Q: What surface does this 90-residue minibinder cover on its target, a Rieske 2Fe-2S domain-containing protein from Chloroflexota?

Target: MDPVGFSVVSTTPHAGGDVIVFDVEGTAVALANVDGNLYAFDDTCTHRECPLSEGEFDGPIVTCPCHRSRFDLRTGDVLNGPATLPIRVRRLVHEAERLLVEH

Starting binder: VEAVIARFAAFAEDNGWHVRIDRDDNELVIVRLSKDDKDRRIYIYVDDEDDTPKFVVVEPTPRLRTRTRTVRRTFATTLDDALDVLRRLQ

Folding the sequences together gives this model.
Amino acid sequence: MDPVGFSVVSTTPHAGGDVIVFDVEGTAVALANVDGNLYAFDDTCTHRECPLSEGEFDGPIVTCPCHRSRFDLRTGDVLNGPATLPIRVRRLVHEAERLLVEH
Amino acid sequence: VEAVIARFAAFAEDNGWHVRIDRDDNELVIVRLSKDDKDRRIYIYVDDEDDTPKFVVVEPTPRLRTRTRTVRRTFATTLDDALDVLRRLQ
């Protein structure tokens, strides 16, 4: 049973592996393991809603697969347009051998 | 670009995939393949002159009611390599 305000992640992605996407209250949230660092972020690019999970990762930076907006996965900030608005980055909590994503 | 699209369409026909082609602008073509509960998406970057991959093959985007899905991206620089990825993912 999920704690209030959190979703339990049933599968932790491997470094350099596949991106996990799951639903958080109707929002697609991506979880990526990039060079051993886990990042949780809303999957929807703020330009035209392309899925960021399908893009390219370079360290803490994701490049959207459609028009190649770039975002900092640590902060959600836009590093390159055409997007102009940040993405939401979600807090991760380790609890009792579980990984939780804050709503 | 037309020759590339024709190759993906032929692949779809040969393997029983339903195909939809989206042209977003002069720089991107998205090929969408669907078959039963499987989806594949291929991003094709036109006129890309830097180190960006020319093809990104994505698997899977299931249409099922699941809380979690796995997104695999495989990068390819040639059409033949991209098609080889698709053949392996059937």
């Amino acid at each position: 049973m999920d704690p209030v305000g959190f979703s339990v992640v049933s599968t932790t992605p491997h470094a350099g592996g596949d991106v996990i996407v799951f639903d958080v209250e109707g929002t697609a949230v991506a979880l990526a393991n990039v060079d051993g660092n886990l990042y949780a972020f809303d999957d929807t690019c703020t330009h035209r809603e392309c899925p960021l999970s399908e893009g390219e990762f370079d360290g803490p930076i994701v490049t959207c697969p459609c028009h190649r907006s770039r975002f900092d996965l640590r902060t959600g900030d836009v590093l390159n347009g055409p997007a102009t608005l940040p993405i939401r980055v979600r807090r991760l909590v380790h609890e009792a051998e579980r990984l939780l994503v804050e709503h | 670009v037309e020759a590339v699209i024709a190759r993906f369409a032929a692949f779809a026909e040969d393997n029983g995939w339903h195909v939809r082609i989206d042209r977003d602008d002069n720089e991107l073509v998205i090929v969408r393949l669907s078959k039963d509960d499987k989806d594949r998406r291929i991003y094709i970057y036109v006129d890309d002159e830097d180190d960006t991959p020319k093809f990104v093959v994505v698997e899977p985007t299931p249409r099922l009611r699941t809380r979690t899905r796995t997104v695999r991206r495989t990068f390819a620089t040639t059409l033949d390599d991209a098609l080889d990825v698709l053949r392996r993912l059937q």

A: Binder strand 5 pairs with a target strand at V19 and V21. The binder's sheet also covers target E54, on a short helix, the neighbouring G55 to F57, and the stretch from P65 to R68. All structures and outcomes here are computed predictions, with no measured affinity behind them.

Q: Binder Y45, on strand 3, rests against target R68. Is complex formation favoured or disfavoured by Y45M?

A: Strongly disfavoured, in the prediction. The binder shifts, M45 lies on target G55 and E56, and binder R41 loses its salt bridge to target E54. A flat ring may hold this spot better than a flexible chain.

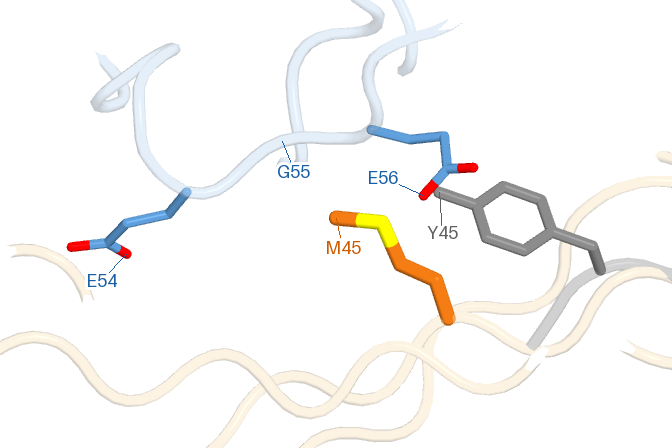
Y45M near target E54, G55 and E56, with the old binder laid onto the new pose; old side chains are gray, new ones orange and target residues blue. Only one of the repeated predictions is pictured each time, with dashes for its possible hydrogen bonds; some don't hold up in repeat predictions, and the text doesn't count them.

Q: Binder Y43 hydrogen-bonds to target E54 and packs against it, P65 and C66. Binder R69 pairs backbones with target V21. Would you expect Y43A with R69I to help engagement?

A: No, it should hinder engagement. I69 keeps the backbone bond, but A43 has no lasting contact and the binder shifts. Losing the tyrosine is a plausible cause, though the edits are not separated.

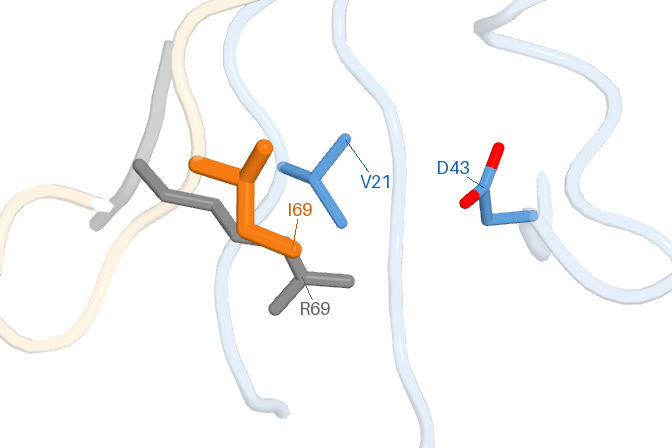
R69I beside target V21 and D43.

Q: Binder L28, on strand 2, touches target C66, and binder R67 forms a salt bridge with target D2. With L28Y and R67F, does the binder become less sticky?

A: Yes, it is predicted to be less sticky. Y28 lies against target R68 instead, and F67, lacking a charge, only grazes target V21 to D23. Either change could be responsible.

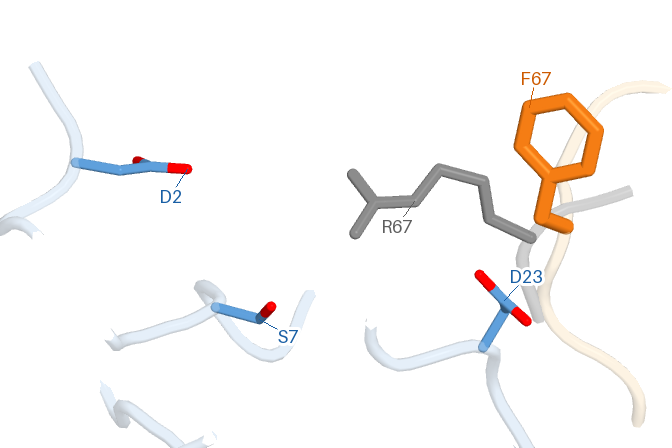
R67F with target D2, S7 and D23.

Q: Binder V71 pairs backbones with target V19 and sits against target S53 and E54. Does V71D favour complex formation?

A: Formation is predicted to be heavily disfavoured, and no reliable pose emerges. Aspartate probably suffers from being buried beside the acidic target E54, and it suits a strand less well than valine.

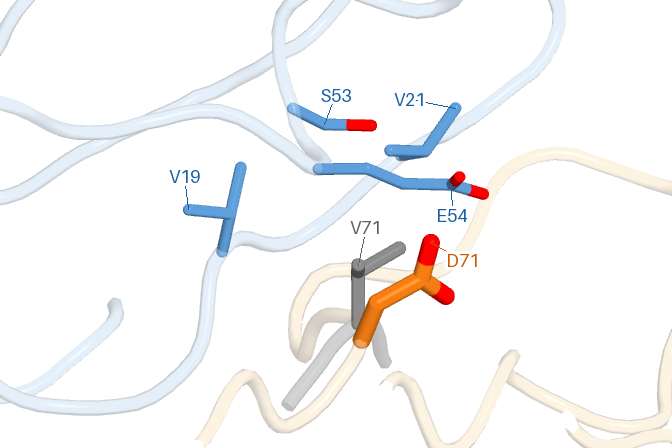
V71D laid onto the earlier pose, near target V19, V21, S53 and E54.

Q: Binder F75, on strand 5, leans on target E56. Would you expect F75L to help?

A: No, it should hinder engagement. L75 makes no consistent contact, perhaps because it reaches less far than the ring.

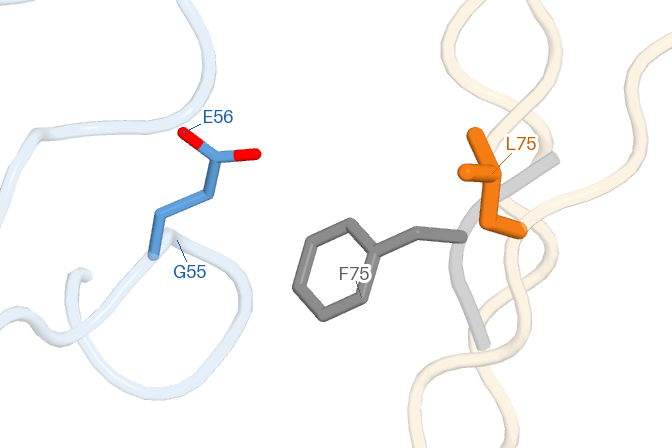
F75L near target G55 and E56.

Q: Returning to binder L28 and its contact with target C66, does L28D make the binder less sticky?

A: Yes, less sticky in the prediction. D28 just brushes target C66 and H67. A short, charged group is probably a poor substitute for nonpolar packing here.

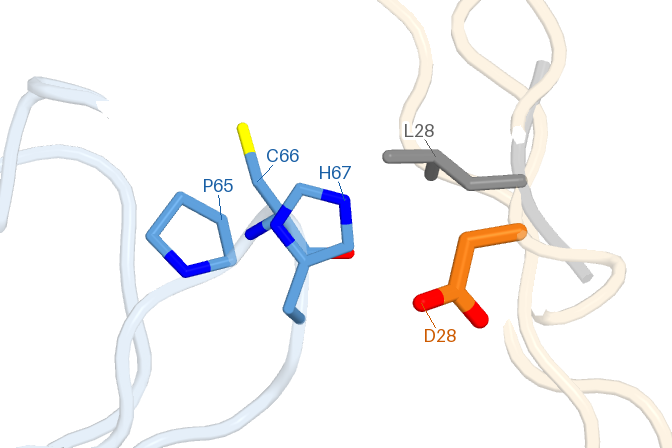
L28D near target P65, C66 and H67.

Q: Binder R69 meets target V21 through both backbone bonding and packing. Is formation favoured or disfavoured by R69W?

A: Favoured, as modelled, so this mutant becomes the parent sequence. W69 keeps both interactions, while binder R67 swaps target D2 for D23. The broad ring may cover the valine better, but the contacts do not clearly explain the gain.

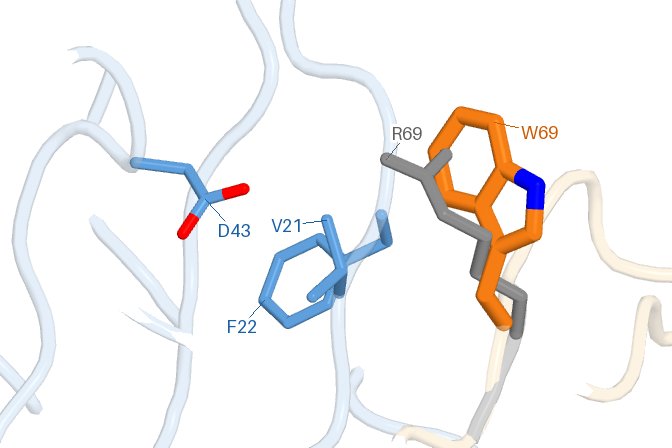
R69W beside target V21, F22 and D43.

Q: Binder Y45 now hydrogen-bonds to the backbone of target P65, and binder V56, on strand 4, grazes target E54. Should Y45W with V56L help engagement?

A: Yes, it is expected to help, and both edits join the parent sequence. W45 packs against target E56 and R68, and L56 against target G55 and E56. The larger side chains seem to fill this patch together, so neither gets sole credit.

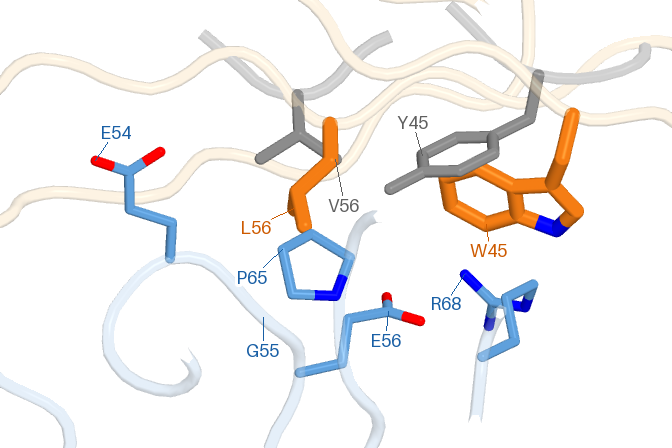
V56L and Y45W with target E54, G55, E56, P65 and R68.

Q: Binder L28 now contacts target C66 and H67. Is the L28I mutant less sticky?

A: Yes, it is predicted to be. I28 trades target H67 for R68, and binder Y43 loses touch with target C66. Side-chain shape may matter, since the size is unchanged.

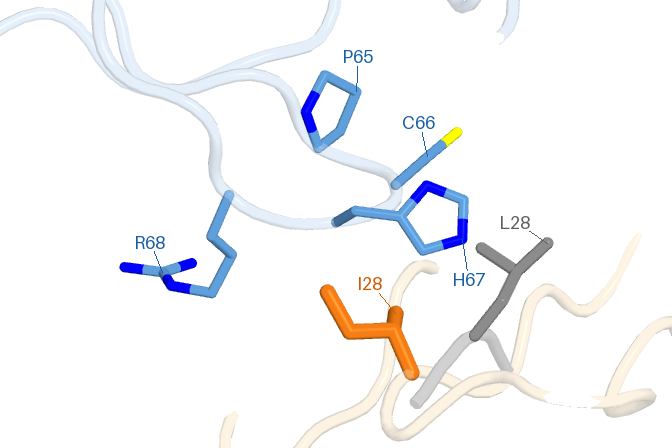
L28I beside target P65, C66, H67 and R68.

Q: Binder Y43 bridges target E54, P65 and C66. Binder R73 hydrogen-bonds to the backbones of target G17 and G55 and packs against target E54 and F57. Do Y43L and R73A favour formation?

A: They strongly disfavour it in the prediction, leaving no trustworthy pose. Both replacements lose side-chain hydrogen bonds around target E54, though their shares of the damage are unknown.

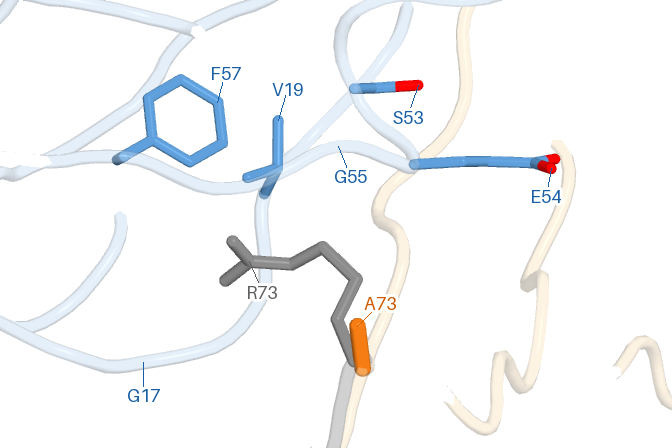
R73A laid onto the earlier pose, near target G17, E54, G55 and F57.

Q: Binder L56 lies on target G55 and E56, and binder R73 holds the target's G17 and G55 backbones. Would you expect L56I with R73P to help?

A: No, it should hinder engagement severely. I56 keeps its contacts and adds target P65, whereas P73 touches only target E54. Proline loses arginine's hydrogen bonds and may distort the strand, making it the likelier cause.

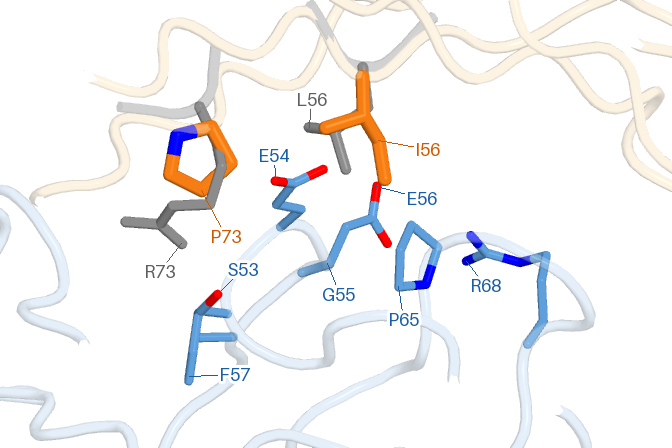
R73P and L56I with target E54, G55, E56, F57 and P65.

Q: Binder D24, on strand 1, hydrogen-bonds to target H67, and binder R41, on strand 3, forms a salt bridge with target E54. Do D24H and R41Y make the binder less sticky?

A: Yes, far less sticky, as computed. H24 has no stable contact, and Y41 touches target E54 without pairing charges. Binder D25 takes up a bond to target H67, apparently too little to compensate.

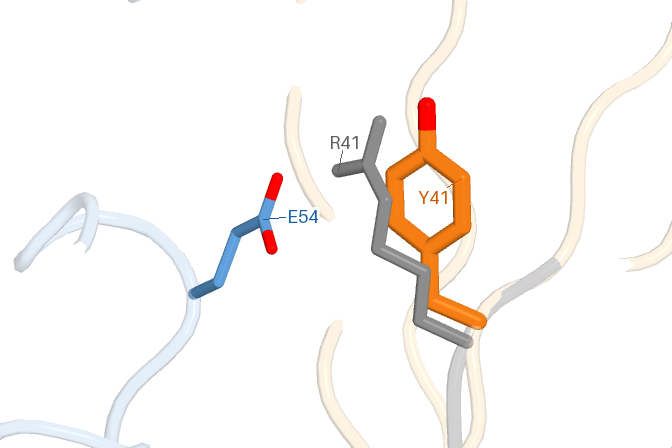
R41Y beside target E54.

Q: Binder L28 packs against target C66 and H67, and binder F75 against target E56. Is formation favoured or disfavoured by L28V with F75L?

A: Neither; predicted formation is about the same, and the parent sequence stays. V28 touches target C66 and R68, L75 skims target E56, and binder I30 reaches target C66. The contacts leave unclear why F75L is tolerated here when it hurt alone in the starting binder.

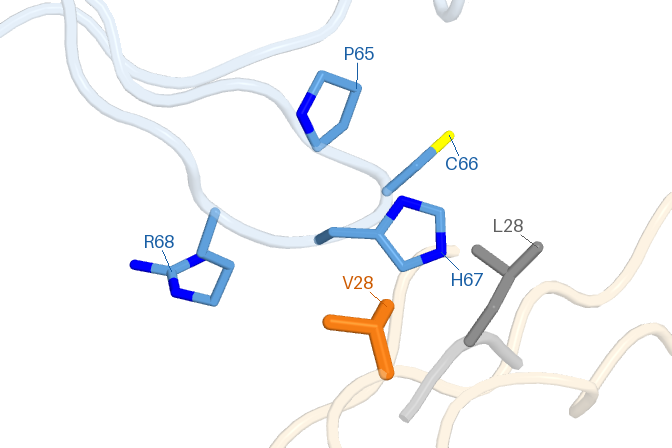
L28V beside target P65, C66, H67 and R68.

Q: Binder Y43 bonds to target E54 and covers target P65 and C66. Would you expect Y43D to help engagement?

A: No, it should hinder it greatly. The new aspartate hardly reaches target P65, and binder D24 and L28 lose interactions with target H67. Removing the ring and placing a negative charge near target E54 probably both cost.

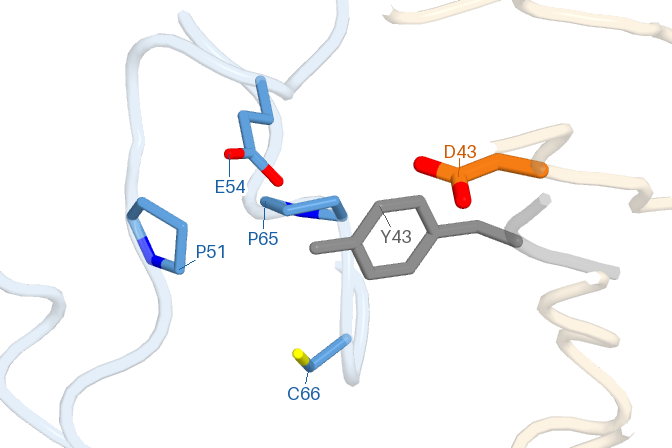
Y43D near target P51, E54, P65 and C66.

Q: Binder W45 spans target E56 and R68, while binder R73 reaches target G17, E54, G55 and F57. With W45F and R73P, is the binder less sticky?

A: Yes, the prediction is less sticky. F45 keeps only target R68, and P73 only target E54. Both cover less surface, so either may contribute.

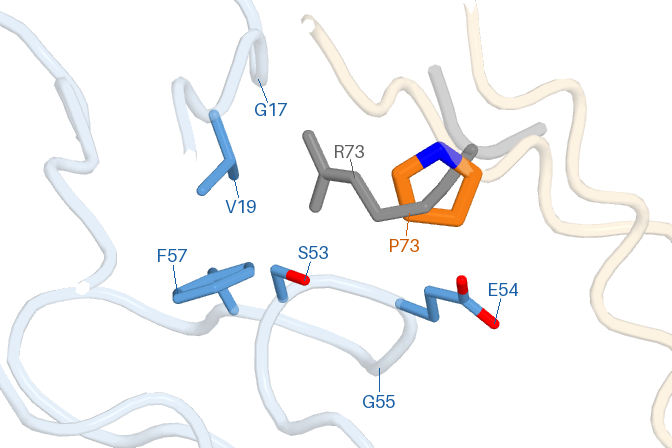
R73P near target G17, E54, G55 and F57.

Q: Binder V58, on strand 4, touches target E54, and binder W45 lies on target E56 and R68. Do V58H and W45H favour formation?

A: They are predicted to disfavour it strongly. H45 bonds to the backbone of target P65 and touches target C66 and R68, but H58 scarcely meets target E54. Binder L56 loses its packing, and binder K54 nears the like-charged target R68. Polar rings may suit this patch poorly.

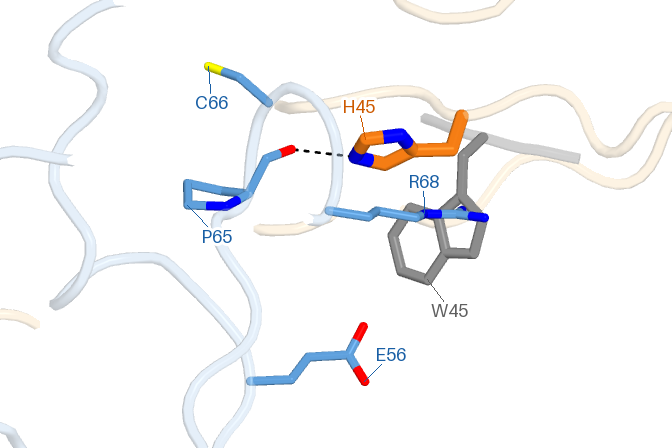
W45H with target E56, P65, C66 and R68.

Q: Binder V58 packs against target E54, while binder R67 now only brushes target F22 and D23. Should V58A with R67G help?

A: No, predicted engagement seems unaffected, and the parent sequence is kept. A58 still touches target E54 and G67 stays peripheral, suggesting that neither original side chain is essential.

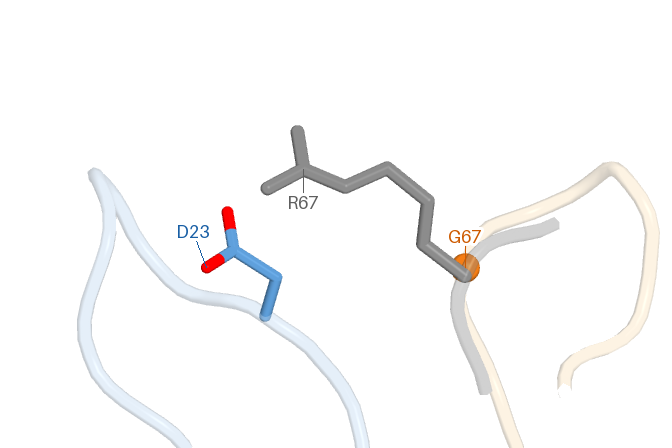
R67G near target D23.

Q: Binder W69 pairs with and packs against target V21, and binder T70 lightly touches target D18 to I20. With W69R and T70H, does the binder become less sticky?

A: No, it is predicted to become stickier, and this mutant becomes the parent sequence. R69 keeps the target V21 contacts and forms a salt bridge with target D43, while H70 packs against target D18 and I20. Since tryptophan earlier beat arginine, the histidine may be what matters, but it is not tested alone.

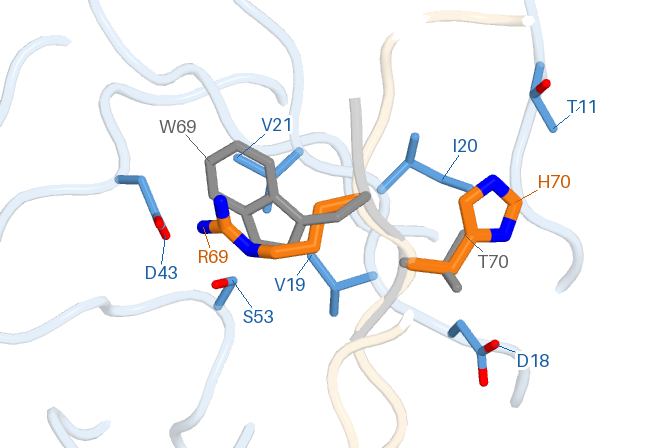
W69R and T70H with target D18, V19, I20, V21 and D43.

Q: Which design is best overall?

A: That last mutant, with a confidently modelled interface and far better predicted binding than the start. It carries Y45W, V56L and T70H, with position 69 back to arginine.

Final binder: VEAVIARFAAFAEDNGWHVRIDRDDNELVIVRLSKDDKDRRIYIWVDDEDDTPKFLVVEPTPRLRTRTRHVRRTFATTLDDALDVLRRLQ

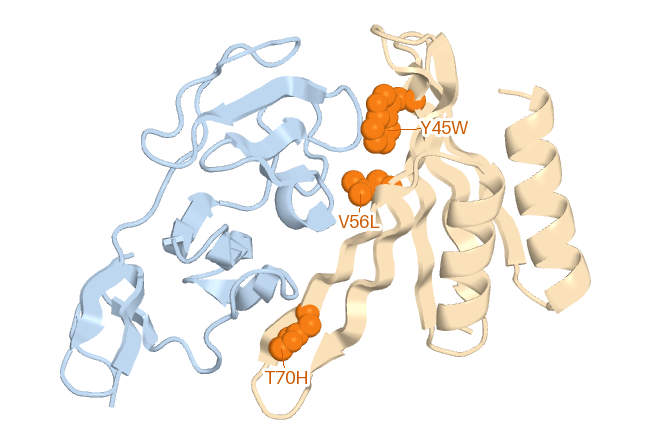
The final complex, with the target pale blue, the binder pale orange and side chains that differ from the start as orange spheres.

Q: What does this target want from a binder?

A: The predictions favour a strand paired with target V19 and V21, with nonpolar valine at binder 71. Binder 69 accepts tryptophan or arginine, the latter doing best alongside histidine at 70. Around target E54, they favour binder Y43 for packing and hydrogen bonding, R41 for a salt bridge and R73 for bonds to nearby backbone, although the arginines are changed only in paired edits.

Binder W45 and L56 together suit the patch at target G55, E56 and R68. Binder D24 and L28 are the safest choices by target H67 and C66, as is binder F75 by target E56, while binder 58 and 67 tolerate small residues. The predictions argue against aspartate at binder 28, 43 or 71, proline at 73, and giving up a large aromatic ring at 43 or 45.